Substitutions in a nanobody against stage V sporulation protein S

The target was bacterial stage V sporulation protein S: MEKVLKVSSKSNPASVAGAIAGIIHERGNTEIQVIGAGALNQAIKAIAIARGFVAPSGINLVFIPAFRDVKVNNESRTAIKLIINSRKRR

The starting nanobody, numbered sequentially along its chain, was: QLQLVESGGGLVQAGGSLRLSCTASGSFSRRGWFRQGPGKEREFVAVIITKTGYTYYVDSVKGRFTISRDNAKNTLYLQMNSLKSEDTAVYYCAAAGAYSVDPEYWGKGTRVTVSS

Folding the sequences together gives this model.
Amino acid sequence: MEKVLKVSSKSNPASVAGAIAGIIHERGNTEIQVIGAGALNQAIKAIAIARGFVAPSGINLVFIPAFRDVKVNNESRTAIKLIINSRKRR
Amino acid sequence: QLQLVESGGGLVQAGGSLRLSCTASGSFSRRGWFRQGPGKEREFVAVIITKTGYTYYVDSVKGRFTISRDNAKNTLYLQMNSLKSEDTAVYYCAAAGAYSVDPEYWGKGTRVTVSS
């Protein structure tokens, strides 16, 4: 089962950041799915906040964007996935 | 219907302390506090991850507020020290599942007023 954080233009960035931080501490990686510019803005803000949340644990977050086709109400839509990984601090 | 019930709000002088409580009727992956000040949008304050116990705070409250829990009582706490006038707000407890990016459940709120 894929475990993906679905972020919308109405999502609270700090709340999303809490979800990211929790998953990163437990599993080391996660993915965010967004459709549209507003959702992307909230997701990027959330990643920035999450970097602050996990920094005291010695974790640095990076992400890679990728296109993905998804089904929304049985229609194919193009989403952006942000593939988030943890790295050692330099 | 799940219920989150806050208590512990009140009037306190700047520099003082207050402890908020939130009892819940269910189990959640994340529990946290939000607040809404006069004329402002609701903002994140703190969260605790149930499985790991890690806590996260908005920068403006770090070092002053401590989120904690009592699993036996299914109760979430927010210890607020060194209170400032800008901490005046209605405080809401909230809960979410592991992959829910937004809180799914909210309490009715408890008012905190910090006087100078």
């Amino acid at each position: 089962m894929e475990k993906v954080l679905k972020v919308s233009s109405k999502s609270n960035p700090a709340s999303v950041a809490g979800a990211i931080a929790g998953i990163i501490h437990e599993r080391g990686n996660t993915e965010i799915q967004v459709i549209g510019a507003g959702a992307l803005n909230q997701a990027i803000k959330a990643i920035a906040i999450a970097r602050g949340f996990v920094a005291p644990s010695g974790i640095n977050l990076v992400f890679i964007p990728a296109f993905r086709d998804v089904k929304v109400n049985n229609e194919s839509r193009t989403a952006i996935k942000l593939i988030i990984n943890s790295r050692k601090r330099r | 219907q799940l219920q989150l019930v806050e208590s512990g709000g009140g009037l306190v002088q700047a520099g003082g302390s207050l402890r908020l409580s939130c009892t819940a009727s269910g189990s959640f992956s994340r529990r946290g506090w939000f607040r809404q000040g006069p004329g402002k949008e609701r903002e994140f304050v703190a969260v605790i991850i149930t499985k790991t116990g890690y806590t996260y705070y908005v920068d403006s409250v770090k070092g002053r507020f401590t989120i904690s829990r009592d699993n036996a009582k299914n109760t979430l706490y927010l210890q607020m020290n060194s209170l400032k006038s800008e901490d005046t707000a209605v405080y809401y407890c909230a809960a979410a599942g592991a992959y829910s990016v937004d809180p799914e459940y909210w309490g009715k709120g408890t008012r905190v007023t910090v006087s100078s």

All structures and binding effects described here came from computation rather than measurement.

The Y99E variant was predicted to bind the target worse than the starting design. The binder's Y99 had rested against target K3, L5 and I23 and hydrogen-bonded to R27. Glutamate could not be placed reliably. Its charge might seem suited to the nearby lysine and arginine, but probably could not make up for the lost ring.

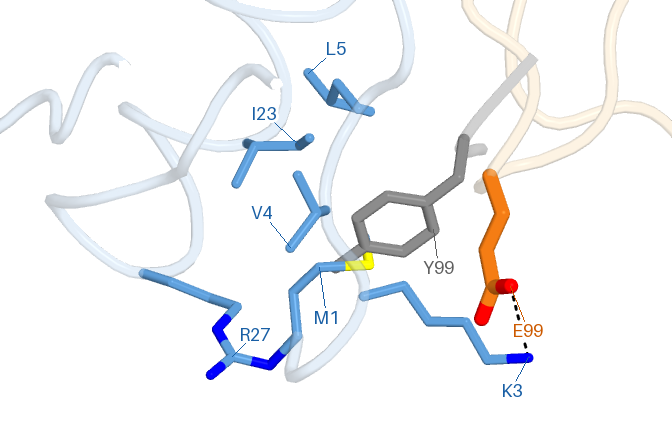
Y99E is shown with the old side chain in gray, the new one in orange and target residues, including K3, L5, I23 and R27, in blue. Dashes in these pictures mark polar contacts in a single prediction; some don't hold up in repeat predictions, and the text doesn't count them.

When V101M and D102Y were introduced together, the predicted complex was weaker. The binder's V101 had packed against target L5, K6, V7 and V16, with a backbone hydrogen bond to S15, while D102 had hydrogen-bonded to target S11. The larger replacements may have crowded this patch, but no dependable structure emerged, and neither could be blamed alone.

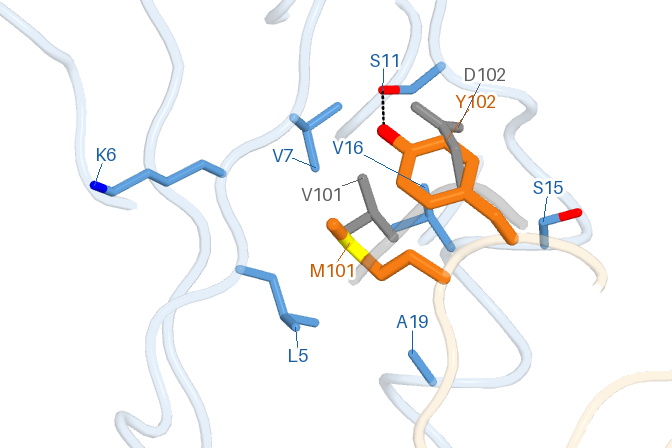
V101M and D102Y are shown near target L5, K6, V7, S11, S15 and V16.

Y99G left the starting design as the better predicted binder. Glycine removed the whole side chain that had reached target K3, L5, I23 and R27, and the binding geometry became uncertain. Since glycine adds no charge, lost packing seemed the likeliest explanation shared with Y99E.

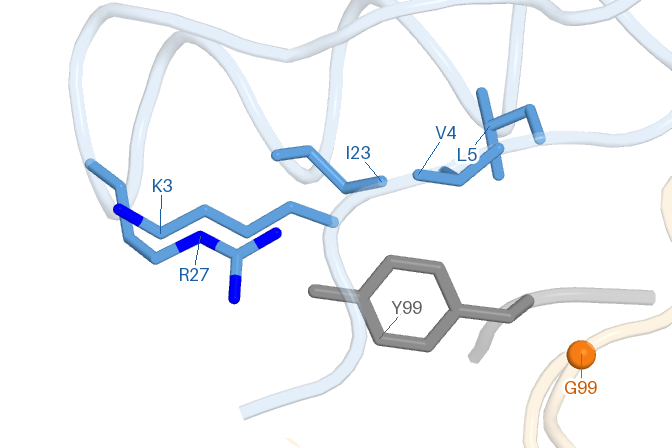
Y99G is shown near target K3, L5, I23 and R27.

With A98L, the binder was expected to bind more tightly, and this variant became the running best. Alanine had only grazed target L5, A19 and I23, whereas leucine packed against I23 and E26, apparently filling spare room beside the target helix. Elsewhere, binder F34 gained contact with target S15, and binder V101 lost contact with target V16.

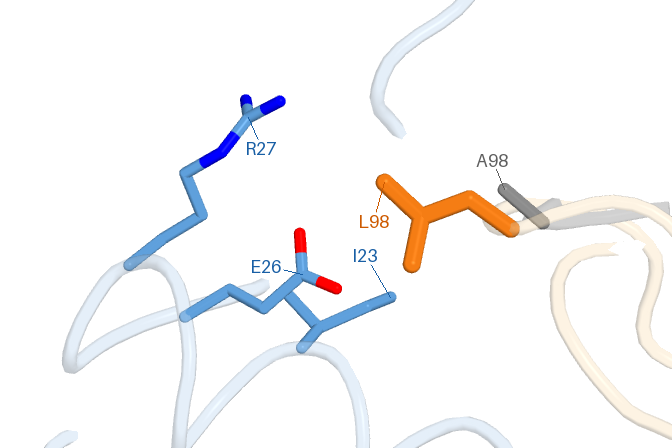
A98L is shown beside target I23, E26 and R27.

For L98W, the prediction was far worse binding than the running best. Leucine's fit against target I23 and E26 gave way to an unresolved arrangement. The space that accepted leucine was probably the wrong size or shape for a rigid double ring.

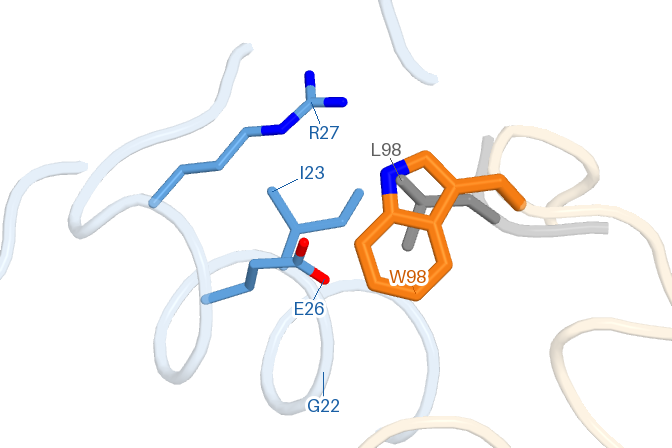
L98W is shown beside target G22, I23, E26 and R27.

Against the target, the L98N variant was predicted to perform far worse than the running best. Asparagine is close to leucine in size, but would offer a polar amide where leucine had met target I23 and E26. No trustworthy placement was found, though the result suggested that this position needed nonpolar character as well as suitable size.

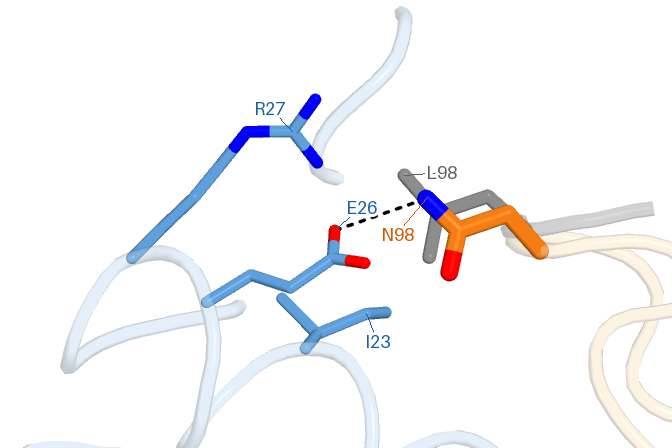
L98N is shown beside target I23, E26 and R27.

The variant combining Y56A and Y99H bound worse in the predictions. Binder Y56 had packed against target A21 and F53 and hydrogen-bonded to H25, but alanine kept only F53. At binder position 99, histidine kept target K3 and lost L5 and I23. Neighboring contacts shifted too, with binder V101 losing its hydrogen bond to target S15. Both substitutions reduced packing, so either could have contributed.

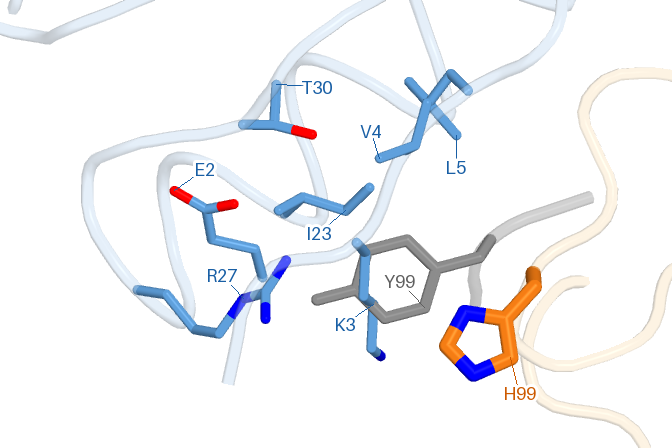
Y99H is shown near target K3, L5, I23 and R27.

When Y99A was introduced, the modelled complex was far weaker. A methyl group could hardly span target K3, L5 and I23 as tyrosine had, and the variant had no reliable structure. As with glutamate and glycine, losing the broad ring was the probable cause.

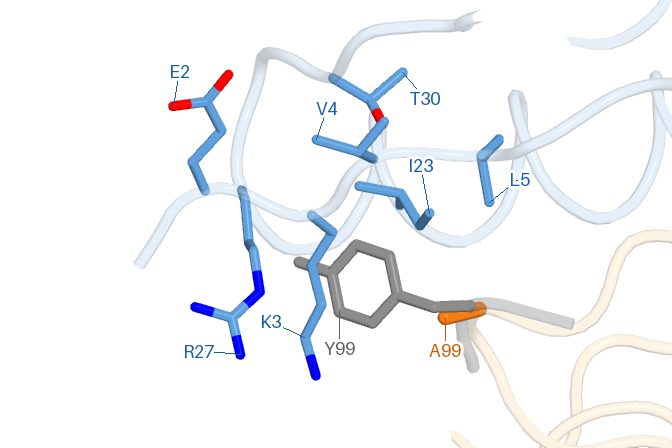
Y99A is shown near target K3, L5, I23 and R27.

R30I left the running best as by far the better predicted binder. The binder's R30 had lain against target A19, and isoleucine could not be positioned with confidence. A nonpolar residue might seem a natural partner for alanine, and that modest contact did not explain so large a loss.

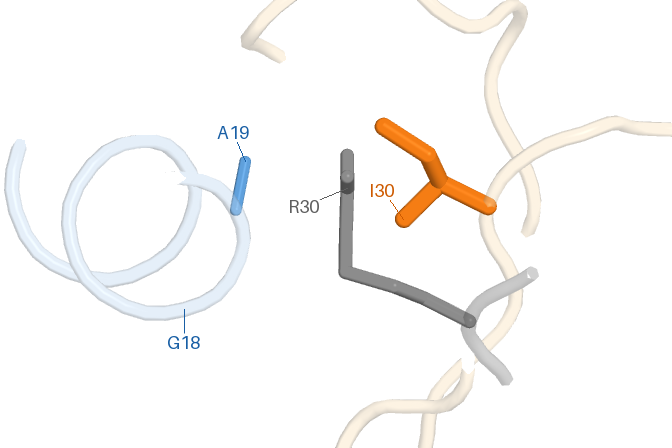
R30I is shown beside target G18 and A19.

With V101P, the binder was expected to bind much more tightly, and the substitution joined A98L in the running best. Proline kept valine's packing against target L5 and backbone hydrogen bond to S15, lost K6, and added a backbone-to-backbone hydrogen bond with V16. Next door, binder D102 regained its hold on target S11 and hydrogen-bonded to the backbone of N12. Proline restricts backbone motion, so it may have held the loop in a shape suited to this patch.

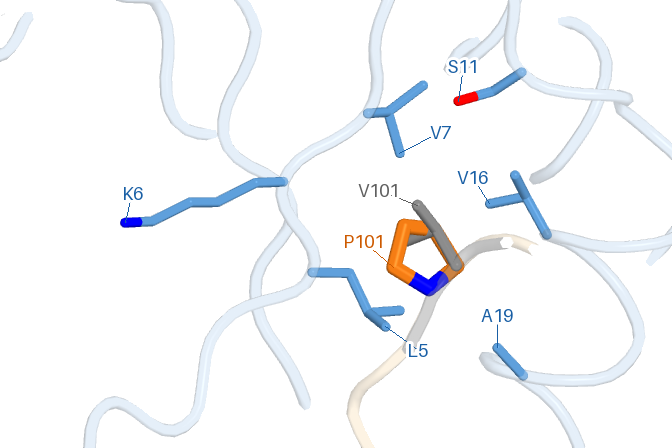
V101P is shown near target L5, K6, V7, S11 and V16.

For D102T, the computed verdict was worse binding. Aspartate had packed against target S11 and hydrogen-bonded to both S11 and the N12 backbone, whereas threonine merely brushed S15. This target loop appeared to favor a carboxylate that could accept its hydrogen bonds.

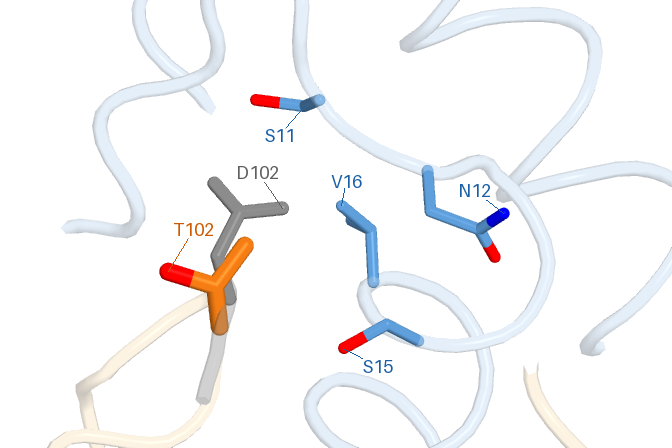
D102T is shown near target S11, N12, S15 and V16.

The variant carrying I49W and L98M was predicted to outperform the running best, and replaced it. Binder I49 had touched target G22, and tryptophan added packing against A19 and a hydrogen bond to the G18 backbone. Such small residues leave a helix surface open to a flat ring. Binder L98, by then packing only against target I23, became a flexible methionine that also reached E26 and R27. Binder T52 gained contact with target E26 and binder Y56 gained hydrogen bonds to the target backbone at A21 and G22, although P101 lost its backbone hydrogen bonds. Both substitutions were carried forward, with their separate contributions unknown.

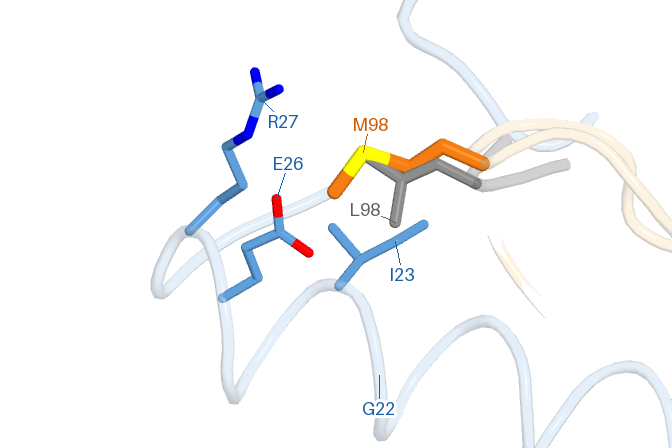
L98M is shown beside target G22, I23, E26 and R27.

The Y99V and P103H variant was predicted to bind far worse. Binder Y99 had packed against target K3 and I23, while P103 had scarcely reached target S15. Neither replacement had a dependable placement. The loss fitted the earlier results at position 99, but P103H could also have contributed.

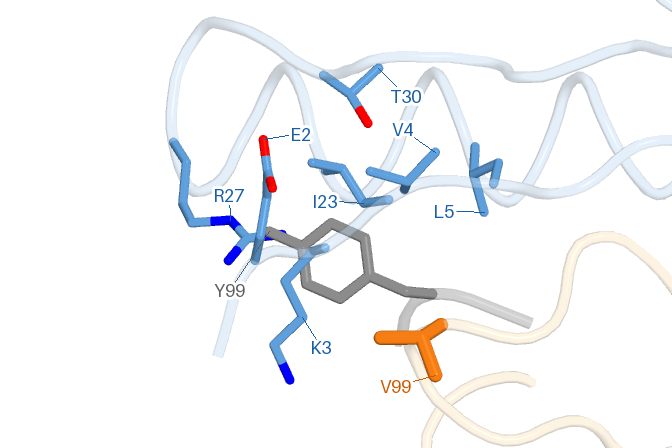
Y99V is shown near target K3, L5, I23 and R27.

When K51R and Y54R were introduced, predicted binding was about the same, and the running best stood. Binder R51 preserved lysine's salt bridge to target E26 and added packing there. Binder R54 preserved tyrosine's contact with target H25 and added a hydrogen bond to S57, while binder Y56 lost its bond to target G22. The new contacts brought no clear net benefit.

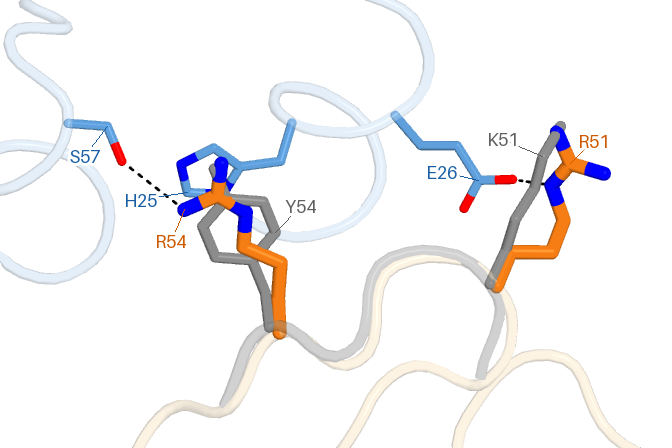
Y54R and K51R are shown near target H25, E26 and S57.

Y54T with S100I left the running best ahead in predicted binding. Threonine hardly reached target H25, where tyrosine had packed, and isoleucine stayed as marginal to target L5 and A19 as serine had been. Binder T52 lost contact with target E26, as did Y56 with target G22, although P101 recovered its bond to target S15. Looser contact along the helix may have caused the decline, but neither substitution was tested alone.

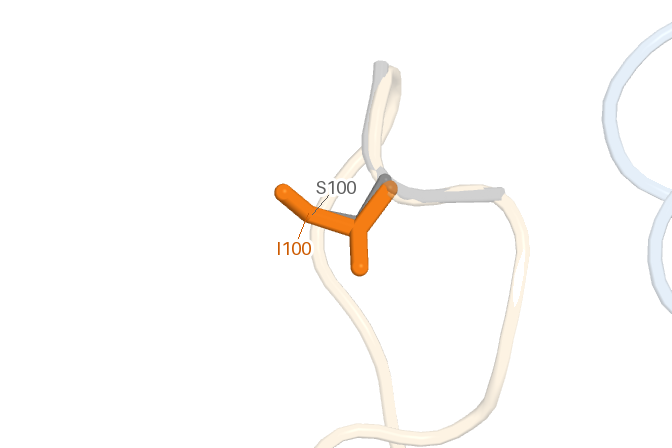
S100I is shown with no target residue close enough to be drawn.

With Y54P, the binder was expected to bind about as tightly, and the substitution was not kept. Proline still packed against target H25. Binder Y56 lost its contacts with target G22 and its hydrogen bond to H25, while binder P101 regained its bond to target S15. Position 54 thus seemed not to need an aromatic ring, provided it still reached H25.

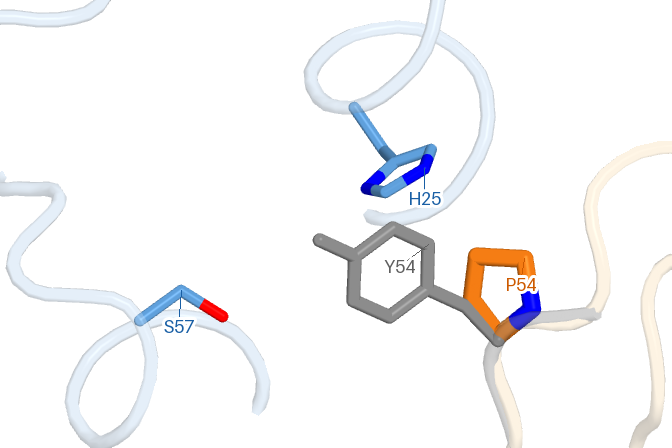
Y54P is shown near target H25 and S57.

For D102Y alone, the prediction was far worse binding. Aspartate's hydrogen bond and packing with target S11 gave way to a glancing contact with S15. Binder P101 also lost target V7, though W49 gained target I23. As with threonine, losing S11 was a likely cause, and tyrosine's bulk may have further disturbed the loop.

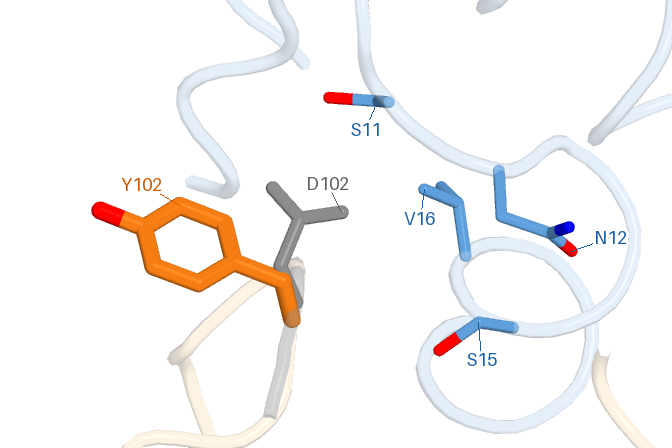
D102Y is shown near target S11, N12, S15 and V16.

Against the target, K51R alone was predicted to perform on par with the running best, and was not carried forward. Arginine kept the salt bridge to target E26 and added packing against it, suggesting that either positive side chain served.

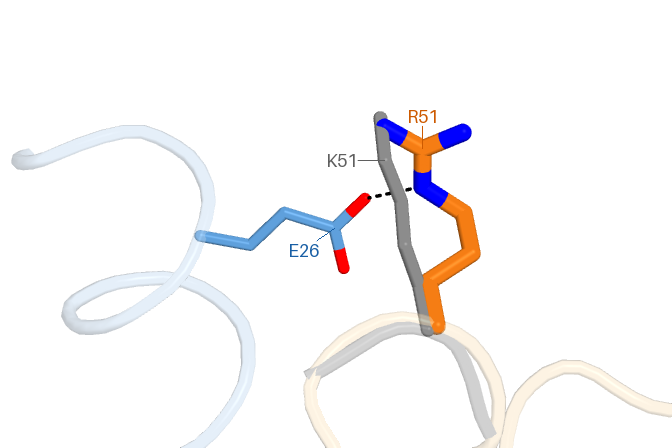
K51R is shown beside target E26.

The best design overall carried I49W, A98M (by way of leucine) and V101P. It was predicted to bind far better than the start, with a confidently modelled interface. Its sequence was: QLQLVESGGGLVQAGGSLRLSCTASGSFSRRGWFRQGPGKEREFVAVIWTKTGYTYYVDSVKGRFTISRDNAKNTLYLQMNSLKSEDTAVYYCAAAGMYSPDPEYWGKGTRVTVSS

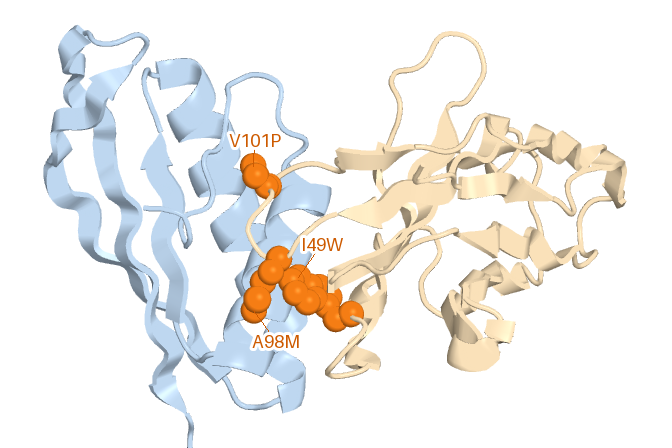
The final complex is shown with the target in pale blue, the binder in pale orange and the side chains that differ from the start as orange spheres.

The predictions favored a binder that covered the target helix from A14 to R27 and the residues preceding it. Binder position 98 did best with leucine or methionine against target I23, and poorly with bulky tryptophan or polar asparagine. Position 99 favored tyrosine against target K3 and I23, since every variant that replaced it fared worse. Proline at 101, beside target L5 to V7, gave the largest predicted gain, and position 102 favored aspartate for its hydrogen bond to target S11.

Along the helix, the favored design placed binder W49 over target G18, A19 and G22, and binder Y56 against target A21, H25 and F53, although neither position was varied alone. Binder position 51 accepted lysine or arginine opposite target E26, and position 54 tolerated side chains that kept contact with target H25. The predictions argued against exchanging binder R30 for isoleucine, trimming Y99 or replacing D102, and against assuming that an added contact means tighter binding.